# Tuning a helical minibinder against a YwpF family protein

The target, a YwpF family protein from Bacillaceae: MKTFKLVALEIKLSNSTNEDYHSLELIDGLIINKETEENRWIIEALLPNASLPYFEEIFKQNEPLKLHATISKTSNDPANFTANIINITTMERQFSVLLEGMLTGRRILSPEMILKNLIEQGLSGHTLLQEFTHRLHEKRKTRSAFK

The starting design, a 94-residue minibinder: DEEEEDEDFDLRDIKKFLKEAEKLLDKLAKSFNSEEFEKYSSKINRILQVLYYLLKDSGNSSGNSDYKALKKIFLEIVKLYKEKMKKIAKKFDN

The site lay across the target's β-strands, where hydrophobic Leu30, Ile32, Ile42, Leu46, Ile86 and Leu98 mingled with acidic Asp28, Glu44 and Glu100 and polar Asn87, Thr89, Gln94 and Ser96. Loops supplied Met1, Lys34 and the stretch from Met91 to Arg93. The binder laid its second helix along this surface, with its first helix reaching the target's Met1.

All structures and outcomes here were computed, and no affinity was measured. Each mutant was built from and compared with the parent, the best design up to that point.

## Arg46Ala/Gln49Leu

The binder's Arg46 formed salt bridges with the target's Asp28 and Glu44 and rested against its Leu46. Gln49, a turn along the helix, hydrogen-bonded to the target's Asn87, Thr89 and Ser96.

The mutant was predicted to bind worse and could not be placed reliably. Neither alanine nor leucine can make those polar interactions, so either swap could have been responsible.

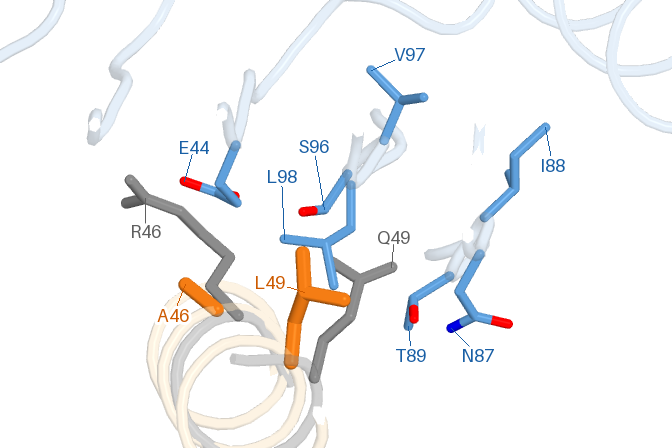
Gln49Leu and Arg46Ala, laid onto the parent's pose near Glu44, Asn87, Thr89 and Ser96, with old side chains gray, new ones orange and target residues blue. Dashes in these pictures mark polar contacts in a single prediction; the discussion ignores those that don't recur across predictions.

## Ser42Val/Leu54Ala

The binder's Ser42 hydrogen-bonded to the target's Gln94, while Leu54 leaned on the target's Met1.

The calculation disfavored the pair and gave no trustworthy complex. Valine has no hydroxyl and alanine offers little hydrophobic surface, so both may have cost something.

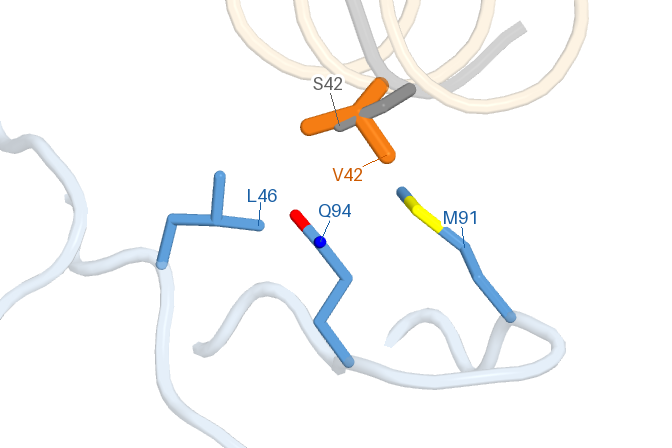
Ser42Val with the target's Leu46, Met91 and Gln94.

## Asp10Tyr/Arg46Val

Asp10, in the binder's first helix, only grazed the target's Met1. Arg46 paired with the target's Asp28 and Glu44.

This mutant ranked worse, with an uncertain binding mode. Leaving the acidic patch without a positive partner was a plausible cause, though the tyrosine may have contributed.

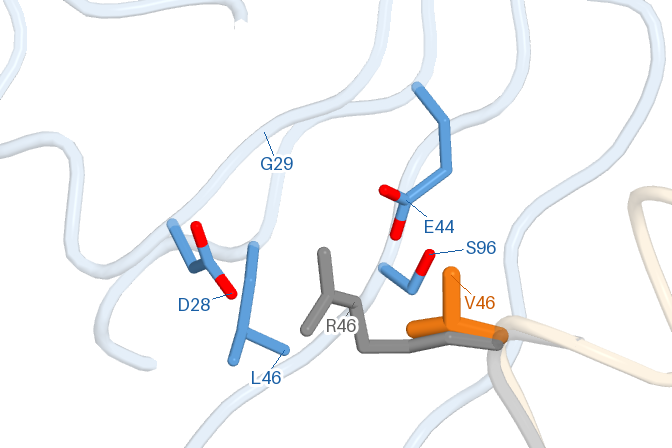
Arg46Val, laid onto the parent's pose, beside the target's Asp28, Glu44 and Leu46.

## Tyr53Phe

The binder's Tyr53 lay against the target's Ile42, Ile86, Leu98 and Glu100, and hydrogen-bonded to that glutamate.

Removing its hydroxyl was predicted to weaken binding, and the model no longer settled on a placement. The ring alone was apparently insufficient at a spot where hydrophobic surface meets a carboxylate.

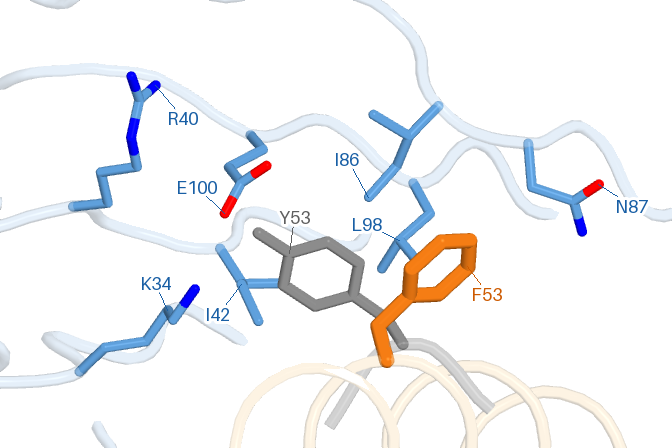
Tyr53Phe among the target's Ile42, Ile86, Leu98 and Glu100.

## Ser34Lys/Phe37Arg

Ser34 and Phe37 sat in the binder's second helix, neither in consistent contact with the target.

The two swaps together were predicted to be beneficial and entered the parent. The new Lys34 brushed the target's Glu92, Arg37 found no lasting partner, and Ser42 lost its hydrogen bond to the target's Gln94. Extra positive charge near Glu92 may have helped, but such sparse contacts explain little.

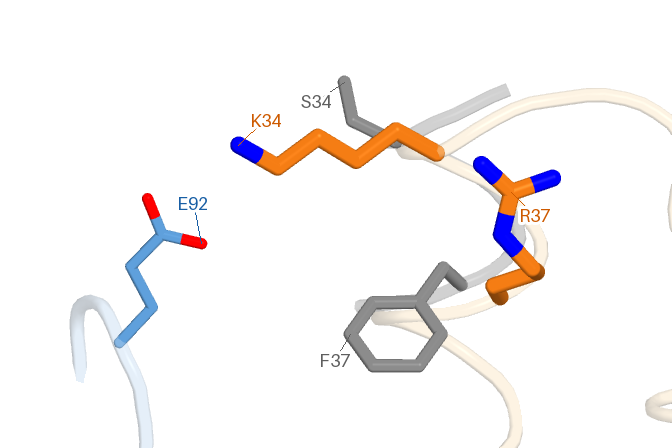
Ser34Lys and Phe37Arg with the target's Glu92.

## Asp6Trp/Val50Phe

Asp6, in a binder loop, had no regular partner on the target. Val50, in the second helix, sat against the target's Glu44.

The mutant was predicted to bind far worse, and its position on the target was unresolved. Phenylalanine may have been too bulky for the middle of the interface, although the tryptophan's effect could not be separated out.

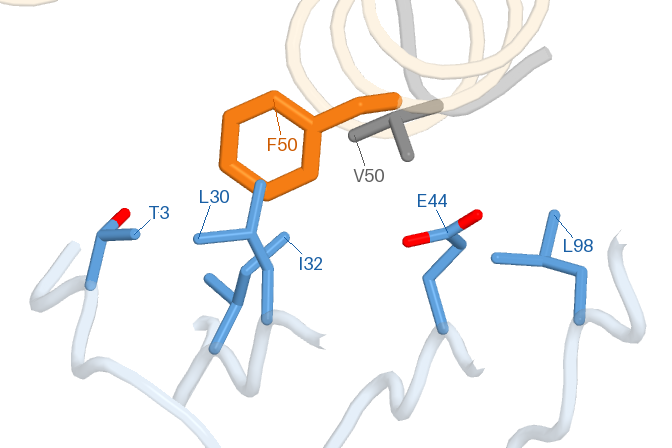
Val50Phe near the target's Leu30, Ile32, Glu44 and Leu98.

## Tyr53Leu

The binder's Tyr53, which spanned the hydrophobic patch and the target's Glu100, here became an aliphatic residue.

The swap was predicted to be deleterious. Leucine still touched the target's Ile42, Ile86 and Leu98, but lost Glu100. Elsewhere, the binder's Gln49 stopped packing against Asn87, and its Asp57 came near the target's like-charged Glu37. Together with the phenylalanine result, this suggested that the tyrosine's hydrogen bond mattered.

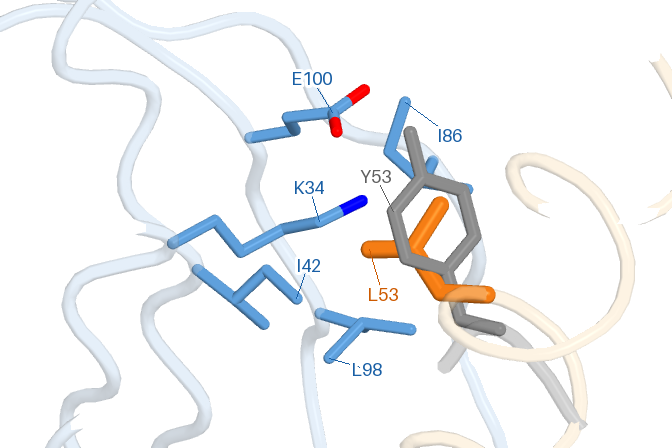
Tyr53Leu with the target's Ile42, Ile86, Leu98 and Glu100.

## Phe9Glu/Gln49Asn

Phe9, in the binder's first helix, lightly touched the target's Met1 and Glu35. Gln49 reached the target's Asn87, Thr89 and Ser96 and lay against Leu98.

The pair ranked worse and yielded no dependable pose. Asparagine keeps the amide but is a carbon shorter, perhaps too short for those partners. The new glutamate could also have been repelled by the target's Glu35.

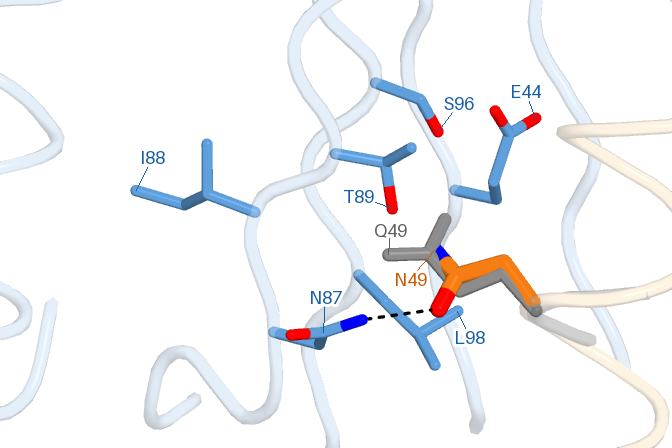
Gln49Asn facing the target's Asn87, Thr89, Ser96 and Leu98.

## Phe9Ser/Asp57Glu

The binder's Phe9 skimmed the target's Met1 and Glu35. Asp57 formed a salt bridge with the target's Lys34 while sitting close to the like-charged Glu100.

The calculation favored this mutant, and both swaps were carried forward. Glu57 had the same charged neighbors as the aspartate, Ser9 just touched Met1, and the binder's Asp10 gained a hydrogen bond to the Met1 backbone. A smaller residue 9 may have let Asp10 settle in, or the longer acid may have reached the lysine more comfortably.

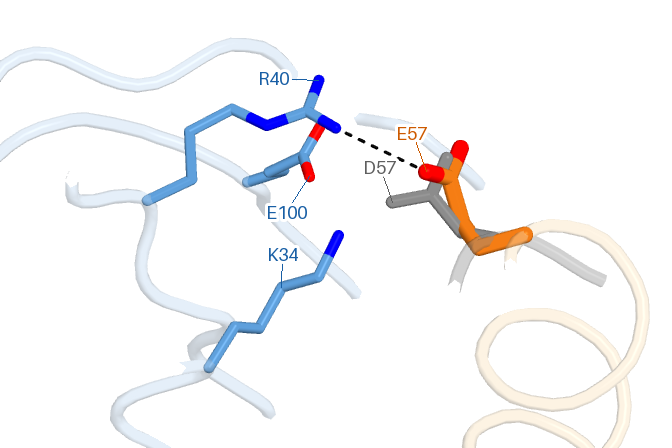
Asp57Glu with the target's Lys34, Arg40 and Glu100.

## Ile14Leu/Leu54Met

Both binder residues bordered the target's Met1, Ile14 glancing off it from the first helix and Leu54 packing against it from the second.

Changing them was predicted to weaken binding. Met54 kept its contact, whereas Leu14 lost touch with the target. The flexible methionine may have made a less well-defined seat for Met1.

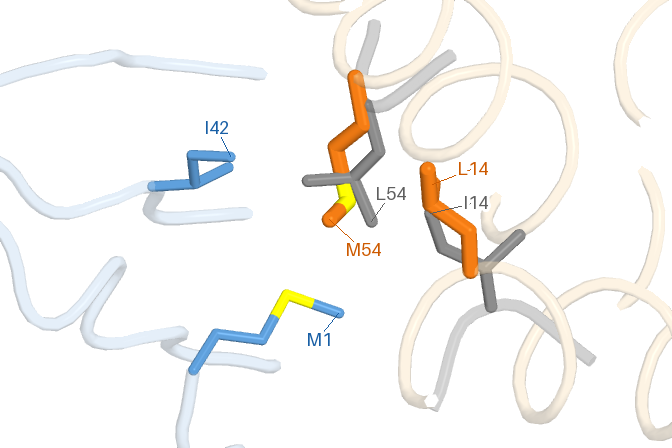
Leu54Met and Ile14Leu beside the target's Met1 and Ile42.

## Lys34Asn/Leu54Tyr

In the current parent, the binder's Lys34 formed a salt bridge with the target's Glu92, and Leu54 still met the target's Met1.

This mutant ranked far worse, with no convincing docked arrangement. Asparagine gave up the charge pairing, and tyrosine may have crowded the space by Met1. Either or both could account for the drop.

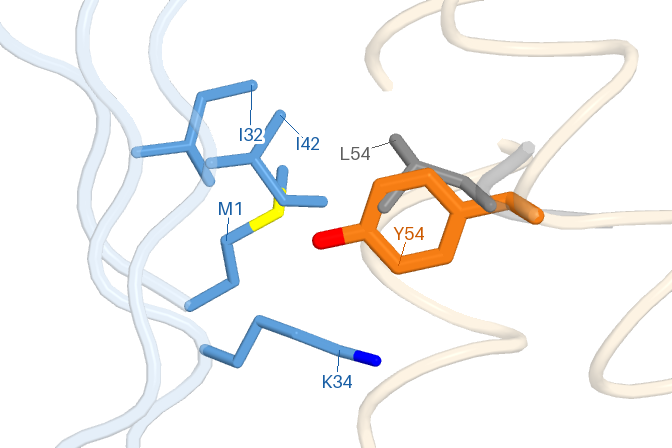
Leu54Tyr near the target's Met1, Ile32, Lys34 and Ile42.

## Ile47Tyr

Ile47, in the binder's second helix, made no persistent contact with the target.

With tyrosine there, the design was predicted to bind worse, so the isoleucine stayed. The ring made only fleeting contact with the target's Leu30. That does not explain the loss, though the larger side chain might have disturbed the binder's own packing.

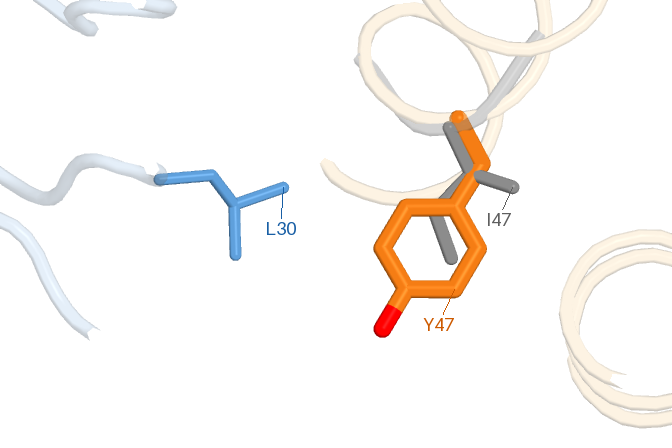
Ile47Tyr and the target's Leu30.

## Leu54Met

The binder's Leu54, resting on the target's Met1, was now changed to methionine with Ile14 left intact.

The calculation strongly disfavored the swap, even though Met54 still packed against Met1. Leucine's branched shape may simply have fitted better. The contacts do not reveal why the penalty was larger here than alongside Ile14Leu.

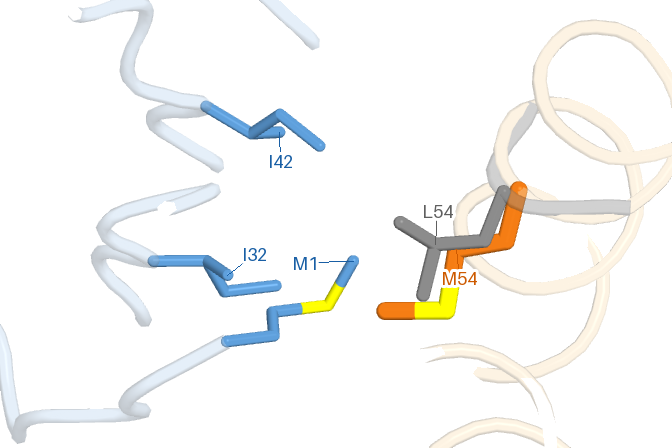
Leu54Met with the target's Met1, Ile32 and Ile42.

## Phe17Leu

Phe17 extended from the binder's first helix onto the target's Leu30.

Leucine was predicted to be highly deleterious. It no longer held any contact with the target, suggesting that hydrophobicity was not enough and the ring's reach was needed to cover this patch.

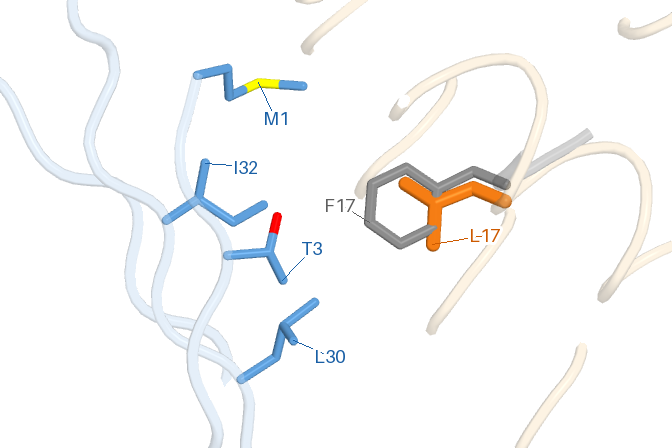
Phe17Leu near the target's Met1, Thr3, Leu30 and Ile32.

## Arg46Lys/Glu57Ser

The binder's Arg46 formed salt bridges with the target's Asp28 and Glu44, and Glu57 formed another with the target's Lys34.

The mutant was predicted to bind much worse and had no well-defined pose. Lysine keeps the charge but lacks the broad guanidinium group that lets arginine span neighboring carboxylates. Serine also removed a charge pair, so the loss could not be pinned on lysine alone.

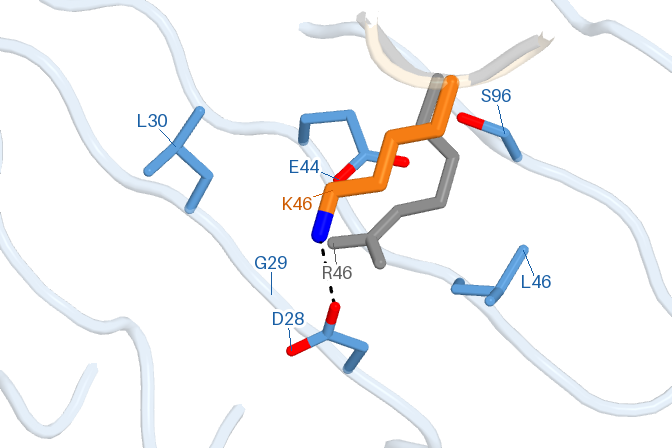
Arg46Lys with the target's Asp28, Glu44 and Leu46.

## Ser42Thr

In this parent, the binder's Ser42 was once again hydrogen-bonded to the target's Gln94.

Threonine was predicted to strengthen binding and was kept. It preserved the hydrogen bond and added packing against the target's Leu46 and Met91, presumably through its extra methyl group. The similarly shaped valine, tried earlier with Leu54Ala, had offered no hydroxyl.

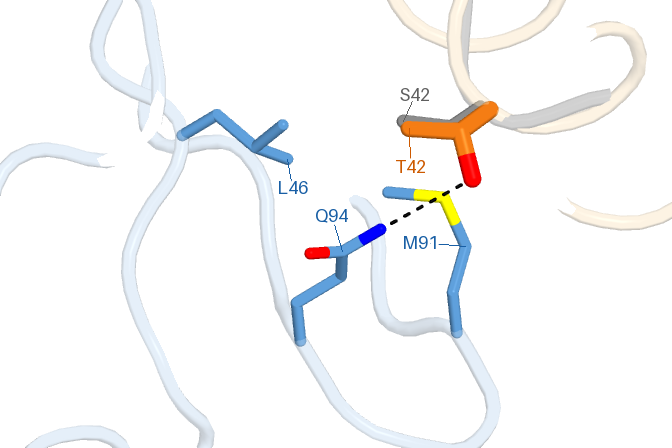
Ser42Thr with the target's Leu46, Met91 and Gln94.

## The resulting design

The best design carried Phe9Ser/Ser34Lys/Phe37Arg/Ser42Thr/Asp57Glu. It ranked far better than the start, and its interface was modelled with confidence.

Its sequence: DEEEEDEDSDLRDIKKFLKEAEKLLDKLAKSFNKEEREKYSTKINRILQVLYYLLKESGNSSGNSDYKALKKIFLEIVKLYKEKMKKIAKKFDN

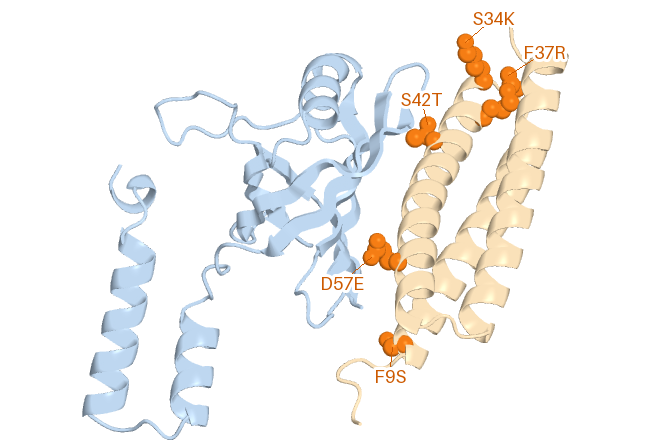
The final complex, with the target pale blue, the binder pale orange and the side chains that differ from the start as orange spheres.

## What this target wants from a binder

The predictions favored a helix that matches the strands' mixed chemistry. Binder position 53 did best as tyrosine, covering the target's Ile42, Ile86 and Leu98 while hydrogen-bonding to Glu100. Position 42 preferred threonine to serine, adding packing to a hydrogen bond. Phe17 over the target's Leu30 and Ile32, and Leu54 against its Met1, supplied hydrophobic contacts that even conservative swaps failed to match.

The calculations also supported arginine at 46 for the target's Asp28 and Glu44, glutamine at 49 for its Asn87, Thr89 and Ser96, a compact valine at 50, and an acid at 57 for its Lys34. These positions changed only in pairs, so the evidence is less direct. The same holds for the positive residues at 34 and 37, especially as the binder's Lys34 ended up near the target's like-charged Arg93.

The changes to avoid, as modelled, were stripping or shortening the central polar side chains, shrinking Phe17, putting methionine at 54, and introducing aromatic rings at 47 or, less certainly, 50 and 54.